User: Which surface of the target, a PqqD family protein from Streptococcus, does this nanobody cover?

Target: MFNKESKSRLKIIKQDTGAIVFDKNQGIYFQTNDVGVKILELLSKNESEEEIVSAISVAYSIEIDVAKQDVKDFIQSLKKGGL

Starting nanobody: QVQLQESGGGLVQAGGSLRLSCAVSGSTFRINGYGWYRQAPGKQREFVASITTSGSTKYRDSVKGRFTISRDNAKNTVYLQMNSLKPEDTAVYYCNAGERVSRFIVNRFPYWGQGTQVTVSS

Computed backbone of the complex, before any changes:
């Protein structure tokens, strides 16, 4: 579950494409692509998962069921390694 | 398991150049990318450059045009060529290696070297 305090733990260093992200709690860097950056931005604005799925579907011309799975997978990946 | 060992640091005058090397050993089958980071005393570790195994590179804005990351696959070594060095580049430089986690988290960087000191005097 991603809340306001959890959002402040990630430092996002945007690049021309994607981002380098630092997880302050784990002391770990990760690299994400453009879709990941968009999901992180929408999470930071307290958008619901349903709203994020819709936005990703439109922005990247992805079928809604695929976008739903993509967003679910991304959020699950953030939870790996103790998020 | 992957081990990383940096070398090539030292003391250099402002405007000078250094080439850092990162020797990579161990099981690299799952590695998808490498990076250089730096940390000055009392500051957070900061991203400098990254390179994927396909050769795509990224740079911190303040080093673009001065620093170049590269790989030599045959030697299993990652390099950071640092030109036009400034006192603010003074830091311990660390290389790291990452594995793909998912199609969106392209690299997660758990493997780190011990670091090499770079000191740029004016």
């Amino acid at each position: 579950m991603f809340n306001k305090e959890s959002k402040s733990r990630l430092k996002i260093i945007k690049q021309d494409t994607g981002a380098i992200v630092f997880d302050k709690n784990q002391g770990i860097y990760f690299q994400t692509n453009d879709v990941g950056v968009k999901i992180l931005e929408l999470l930071s604005k307290n958008e619901s998962e349903e709203e994020i799925v819709s936005a990703i579907s439109v922005a990247y011309s992805i079928e809604i069921d695929v976008a739903k799975q993509d967003v679910k997978d991304f959020i699950q990946s953030l939870k790996k390694g103790g998020l | 398991q992957v081990q990383l060992q940096e070398s090539g640091g030292g003391l250099v005058q402002a405007g000078g150049s250094l080439r850092l090397s990162c020797a990579v050993s161990g099981s690299t089958f799952r590695i998808n990318g490498y990076g250089w980071y730096r940390q000055a005393p009392g500051k957070q570790r900061e991203f400098v450059a990254s390179i994927t195994t396909s050769g795509s590179t990224k740079y911190r804005d303040s080093v673009k045009g001065r620093f170049t990351i590269s790989r030599d696959n045959a030697k299993n070594t990652v390099y950071l060529q640092m030109n036009s060095l400034k006192p603010e580049d003074t830091a311990v430089y660390y290389c790291n290696a990452g594995e793909r986690v998912s199609r969106f988290i392209v690299n997660r960087f758990p493997y780190w070297g011990q670091g090499t000191q770079v000191t740029v005097s004016s």

Advisor: It covers a strand and the neighboring helices. With each chain numbered sequentially, the nanobody's CDR3 runs along target Tyr29 to Thr32 and reaches Val35, Asp70, Phe74 and Ser77. Its framework meets target Tyr29 and Ile20, and CDR2 meets the loop around Gln15. All structures and binding changes here are predicted, not measured.

User: Each mutant is compared with the parent, the best nanobody so far. In CDR3, Arg103 forms a salt bridge with target Asp70, and Phe109 rests on target Tyr29 and Phe30. Is R103L with F109L a downgrade?

Advisor: Yes, a predicted downgrade, so the parent stays. No reliable pose emerges. Leucine cannot pair with a charge and offers less surface than an aromatic ring, so either loss could matter.

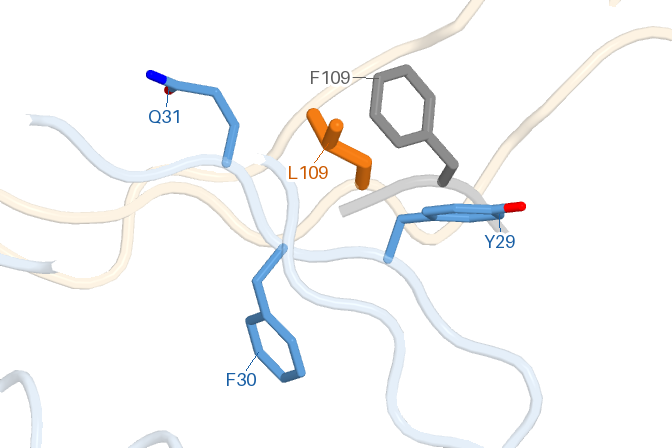
F109L near target Tyr29, Phe30 and Gln31, with the old side chain gray, the new one orange and target residues blue. In every panel, a dashed line is a polar contact in that particular model; the text counts only contacts that most of the models share.

User: Val101 grazes target Ser77, Ser102 hydrogen-bonds to it, and Val106 lies against target Gln31, paired with its backbone. Do V101L, S102N and V106T together compromise binding?

Advisor: They don't; they are predicted to strengthen it, and this becomes the parent. Leu101 brushes target Leu83, Asn102 keeps the Ser77 bond, and Thr106 adds a hydrogen bond to the Gln31 backbone while touching Asn33. Nanobody Ile105 and Arg108 gain contact with Leu83, and Gln44 with target Phe22, though Arg108 leaves target Ile28 and Phe109 loses its backbone bond to Tyr29. The added bond and packing may explain the gain, but no mutation can be credited alone.

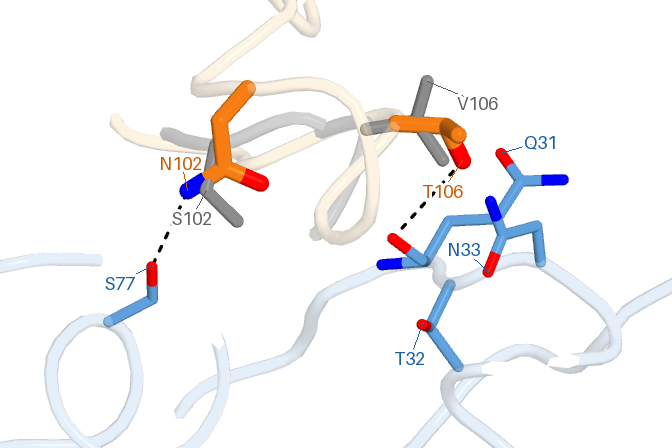
V106T and S102N near target Gln31, Asn33 and Ser77.

User: Phe104 sits against target Val35, Asp70 and Phe74, and Asn107 hydrogen-bonds to target Gln31. Would F104L with N107A be worth keeping?

Advisor: No, predicted binding declines sharply, and the placement is uncertain. Alanine cannot make asparagine's side-chain bond, a plausible cost, though leucine's share is unclear.

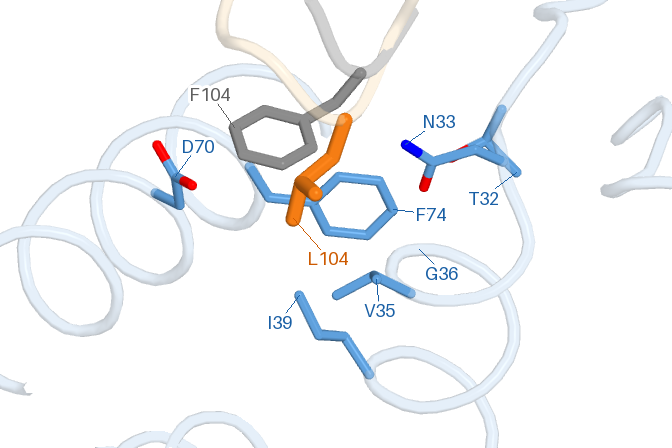
F104L near target Val35, Asp70 and Phe74.

User: Arg103 pairs with target Asp70, Phe104 touches target Val35 and Phe74, and Ile105 contacts target Phe30, Phe74 and Leu83. What is the expected affinity change for R103Y, F104H and I105V?

Advisor: A large predicted decrease, with no dependable pose. The mutant gives up the salt bridge and offers a more polar ring and a shorter side chain to a hydrophobic patch, any of which may hurt.

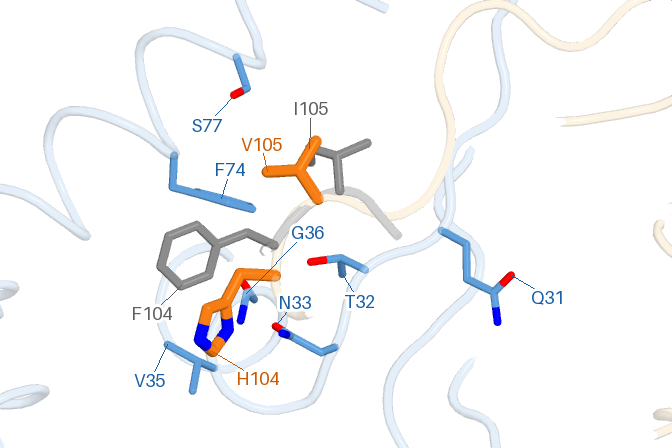
F104H and I105V on the parent's pose, near target Val35 and Phe74.

User: Lys58 in CDR2 touches target Gln15, while Thr106 and Asn107 hydrogen-bond to target Gln31. With K58N, T106V and N107L, should the binder improve?

Advisor: No, expect a steep decline, with no convincing complex. Valine was present at 106 in the starting design, so suspicion falls more on the lost Asn107 amide or the shortened residue 58.

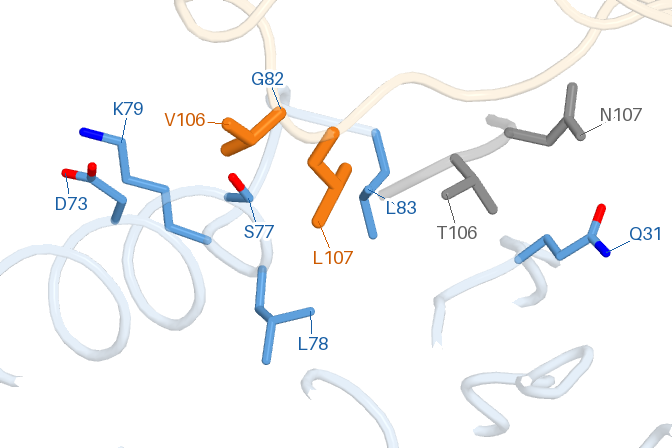
T106V and N107L on the parent's pose, near target Gln31 and Leu83.

User: Ile105 and Arg108 both touch target Leu83, and Thr106 bonds to target Gln31. Should I105M, T106V and R108L count as a downgrade?

Advisor: Yes, a large one in the prediction, and the binder's position is unresolved. Flexible methionine may fit less snugly than branched isoleucine, but the other mutations could contribute.

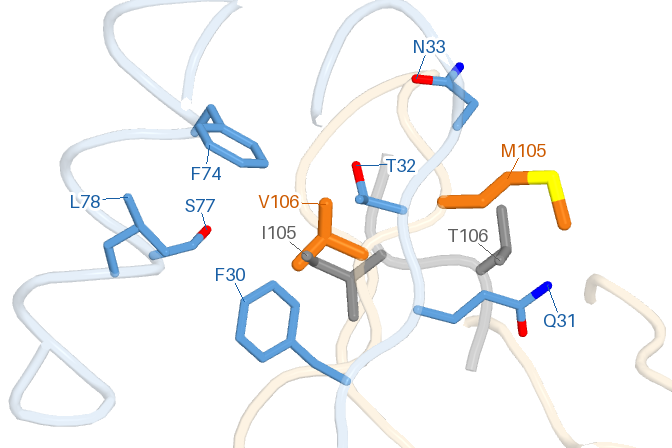
I105M and T106V near target Phe30, Gln31 and Phe74.

User: Leu101 skims target Ser77 and Leu83, Arg108 leans on Leu83, and Phe109 covers target Tyr29 to Gln31. Tell me if L101F, R108Y and F109A compromise binding.

Advisor: Yes, predicted binding is badly compromised, leaving no trustworthy pose. Alanine removes the ring that lay on the strand, and the new rings elsewhere apparently cannot compensate.

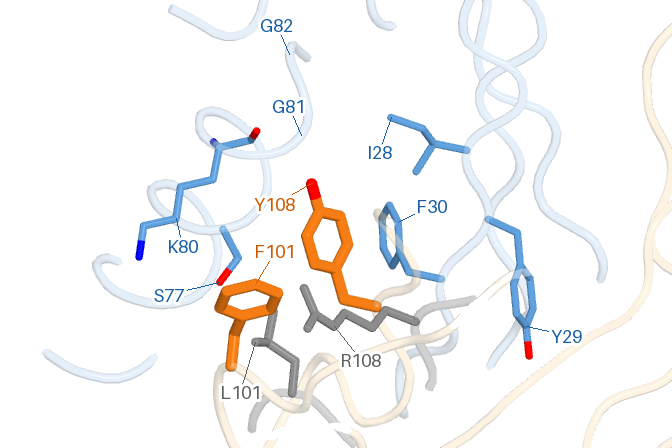
R108Y and L101F near target Ile28, Phe30 and Ser77.

User: The nanobody's Thr28, in CDR1, has no steady contact, while Phe104 rests on target Val35 and Phe74. Are T28N and F104L worth adopting?

Advisor: No, modelled binding falls greatly, with no settled arrangement. The contacts don't explain this well: the smaller residue 104, an indirect effect from CDR1, or their combination could be responsible.

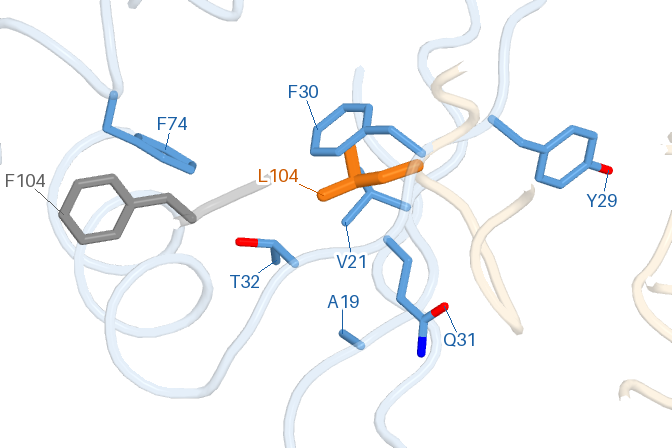
F104L on the parent's pose, near target Phe30, Thr32 and Phe74.

User: Lys58 meets target Gln15, Leu101 lightly touches target Leu83, and Thr106 bonds to target Gln31. What affinity change is expected from K58L, L101N and T106S?

Advisor: A large computed decrease, without a credible pose. Serine keeps the hydroxyl but loses a methyl group, and asparagine is polar, so weaker hydrophobic packing is possible, as is a cost from losing lysine.

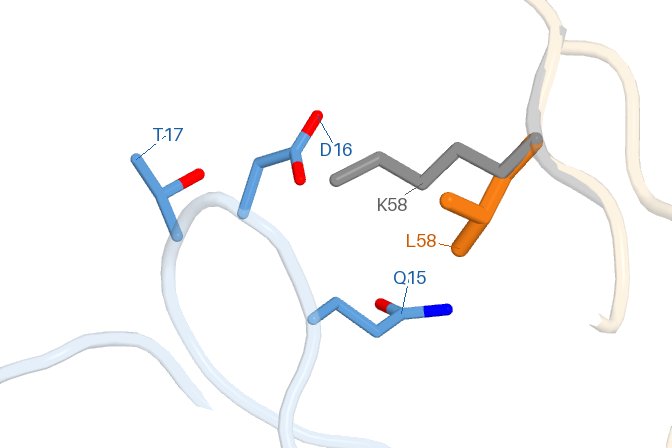
K58L on the parent's pose, near target Gln15 and Thr17.

User: Lys58 lies against target Gln15, and Arg108 against target Leu83. If we introduced K58Y and R108L, should we expect improvement?

Advisor: No, expect a decline. Tyr58 still contacts Gln15, but Leu108 leaves Leu83 and only grazes target Ile28, Tyr29 and Phe30. Nanobody Gln44 also loses target Phe22. Arginine's reach may be useful, although the tyrosine could share the blame.

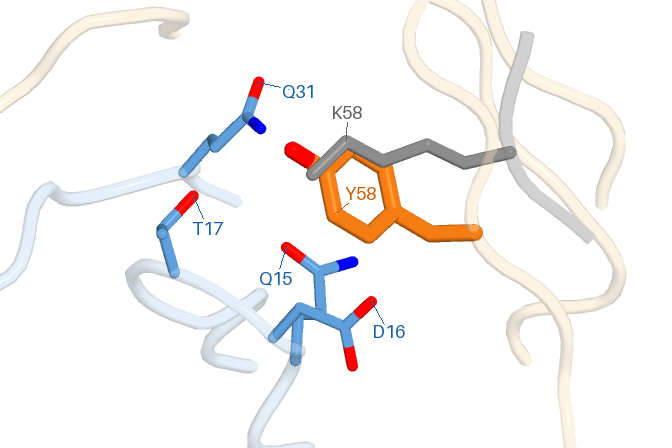
K58Y near target Gln15, Asp16 and Thr17.

User: Lys58 contacts target Gln15, Leu101 brushes target Leu83, and Ile105 nestles among target Phe30, Phe74 and Leu83. Would K58R, L101Q and I105F be a downgrade?

Advisor: Yes, a severe predicted downgrade, with the docking left uncertain. Arginine preserves the charge, so crowding by the ring at 105 or polarity at 101 seems the likelier cause.

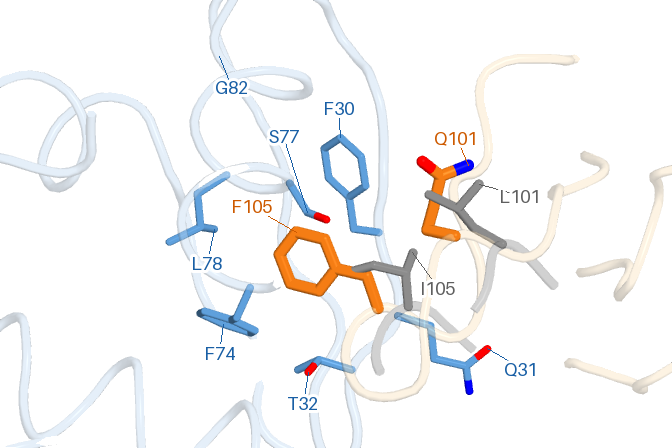
I105F and L101Q near target Phe30, Phe74 and Ser77.

User: Phe104, Ile105 and Phe109 together cover target Val35, Phe74, Phe30 and Tyr29. Do F104G, I105R and F109K compromise binding?

Advisor: Yes, heavily, according to the prediction, and no clear pose remains. Removing one hydrophobic side chain and replacing the others with charges probably leaves that surface without suitable partners.

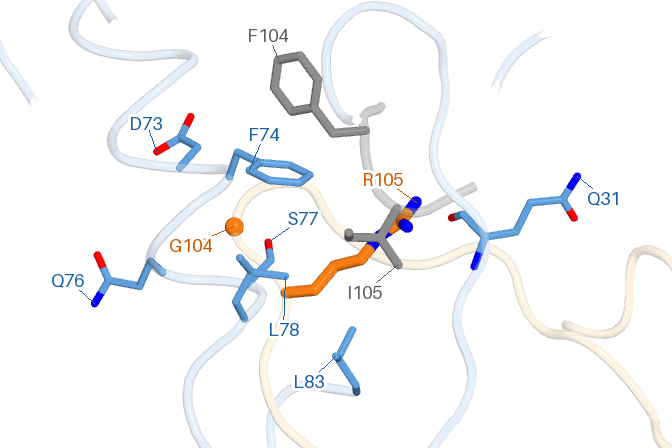
I105R and F104G on the parent's pose, near target Phe74 and Leu83.

User: Asn102 hydrogen-bonds to target Ser77, and Arg108 rests on target Leu83. Would N102Q with R108S be worth keeping?

Advisor: No, predicted binding drops steeply, and the complex is poorly defined. Glutamine may carry the amide too far for Ser77, while serine may be too short to reach Leu83.

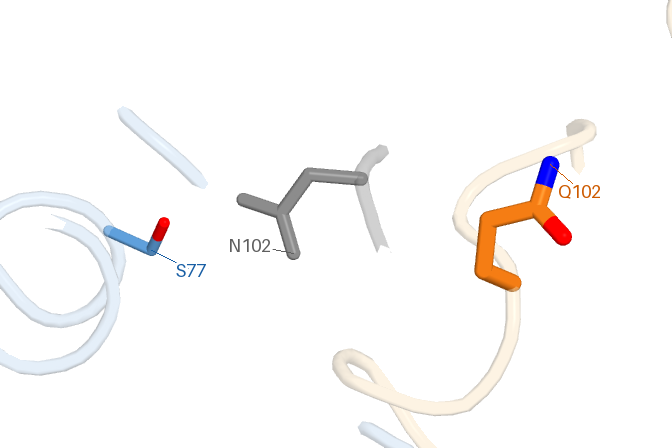
N102Q on the parent's pose, near target Ser77.

User: Asn107 bonds to target Gln31, and Phe109 lies over target Tyr29 and Phe30. What is the expected affinity change for N107W and F109K?

Advisor: A large predicted decrease, with no reliable placement. A bulky ring replaces a small amide and a charge replaces an aromatic, both plausibly poor matches for this strand.

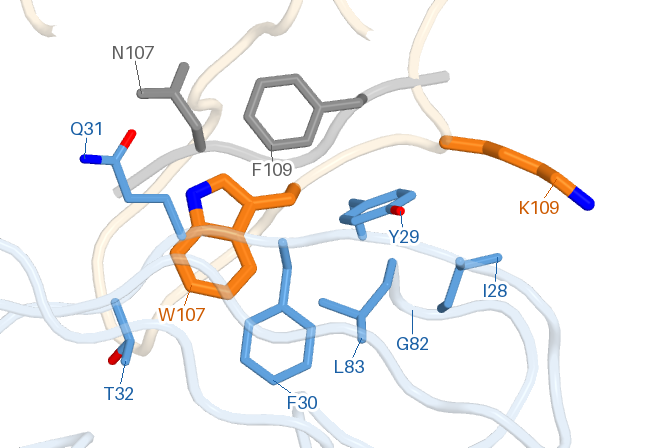
N107W and F109K on the parent's pose, near target Tyr29, Phe30 and Gln31.

User: Asn102 bonds to target Ser77, and Phe104 contacts target Val35, Asp70 and Phe74. Should N102L with F104R improve the binder?

Advisor: No, expect a major decline, without a dependable pose. Leucine's side chain cannot hydrogen-bond, and arginine, despite the nearby Asp70, probably suits Val35 and Phe74 poorly.

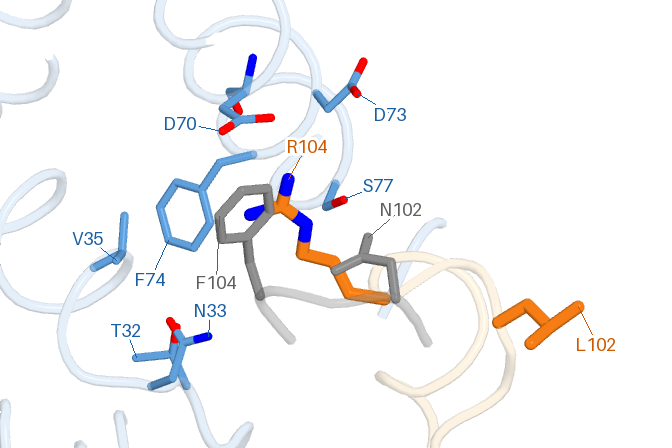
F104R and N102L on the parent's pose, near target Asp70, Phe74 and Ser77.

User: Phe104 touches target Val35 and Phe74, Asn107 bonds to target Gln31, and Arg108 meets target Leu83. Are F104K, N107H and R108F a downgrade?

Advisor: Yes, a large computed one, with the pose in doubt. A charge again faces the hydrophobic patch, which may be costly, though the new rings could also disturb the loop.

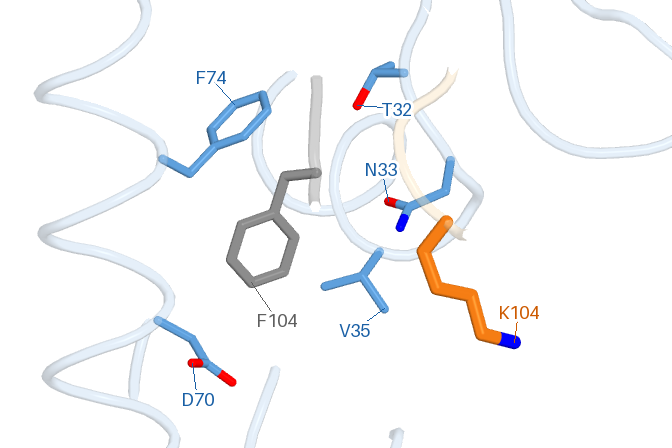
F104K on the parent's pose, near target Val35, Asp70 and Phe74.

User: Asn107 hydrogen-bonds to target Gln31, beside Arg108 on target Leu83. Tell me if N107A with R108I compromises binding.

Advisor: Yes, predicted binding suffers greatly, and no firm pose appears. Losing the Gln31 side-chain bond would fit every Asn107 replacement so far, although none was tested alone.

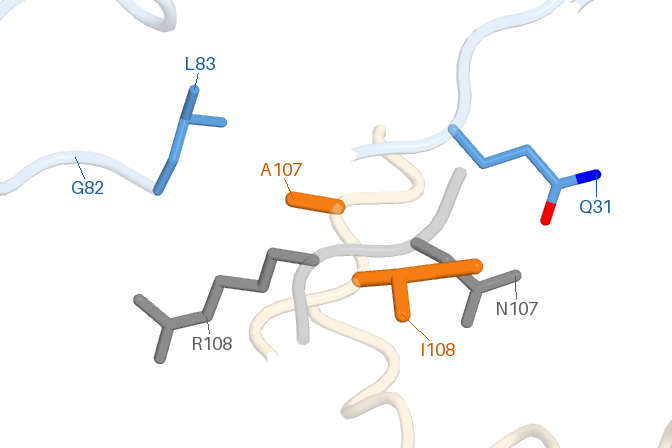
N107A and R108I near target Gln31 and Leu83.

User: Phe104 rests on target Val35, Asp70 and Phe74, with backbone bonds to Thr32 and Asn33. Thr106 bonds to target Gln31 and touches Asn33. Would F104L with T106I be worth keeping?

Advisor: Yes, predicted binding improves, and this becomes the parent. Leu104 keeps the same packing partners and the Thr32 bond, but loses the Asn33 bond. Ile106 gives up the hydroxyl's bond, stays paired with the Gln31 backbone and packs against that residue. Nanobody Leu101, Asn102 and Arg103 gain packing on target Leu83, Asp73 and Asp70 respectively, while Gln44 leaves Phe22. The loop may simply seat better. Since F104L also appeared in two much weaker predictions, its effect seems to depend on the accompanying mutations.

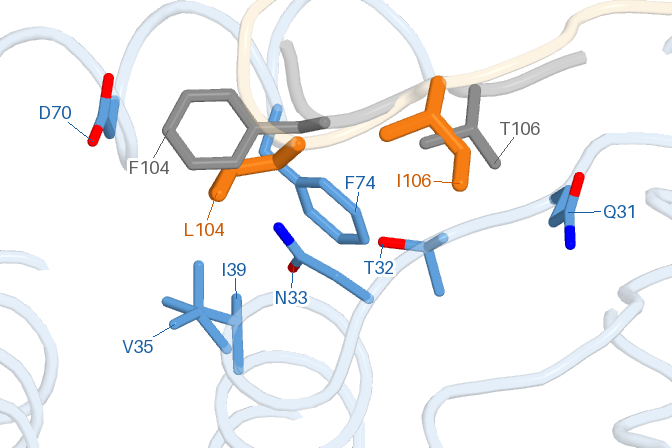
F104L and T106I near target Gln31, Val35 and Phe74.

User: Arg103 pairs with target Asp70, Leu104 contacts target Val35 and Phe74, and Ile106 lies on target Gln31. What affinity change is expected for R103Y, L104Y and I106H?

Advisor: A large predicted decrease, with no convincing pose. The salt bridge is forfeited, and polar rings may fit poorly where aliphatic side chains sat.

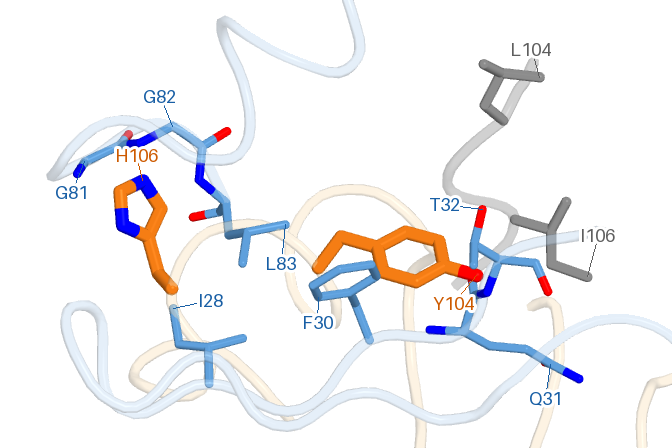
L104Y and I106H on the parent's pose, near target Phe30, Gln31 and Thr32.

User: Which design is best overall, and what does this target want?

Advisor: The best carries V101L, S102N, F104L and V106I relative to the start. It is predicted to bind far better, with moderate confidence in its interface.

Final nanobody: QVQLQESGGGLVQAGGSLRLSCAVSGSTFRINGYGWYRQAPGKQREFVASITTSGSTKYRDSVKGRFTISRDNAKNTVYLQMNSLKPEDTAVYYCNAGERLNRLIINRFPYWGQGTQVTVSS

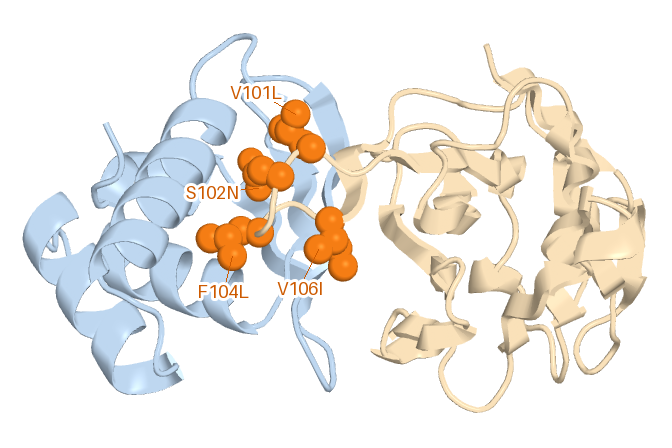
The final complex, target pale blue and nanobody pale orange, with changed side chains as orange spheres.

The predictions favor a CDR3 that pairs with the target's strand through the backbones of 106, 107 and 109, with Ile106 and Asn107 against Gln31 and Phe109 over Tyr29 and Phe30. They favor hydrophobic Leu101, Leu104 and Ile105 on the patch formed by target Phe30, Val35, Phe74 and Leu83. Around it, Asn102 bonds to target Ser77, Arg103 pairs with Asp70, and Arg108 reaches Leu83. Outside CDR3, Lys58 meets the target's Gln15 loop, and Tyr37, Arg45 and Trp112 hold its Tyr29.

They disfavor charges or polar rings at 104, and replacing Arg103, Ile105, Asn107, Arg108 or Phe109. Because every mutant combined mutations, these preferences remain inferences for any single position.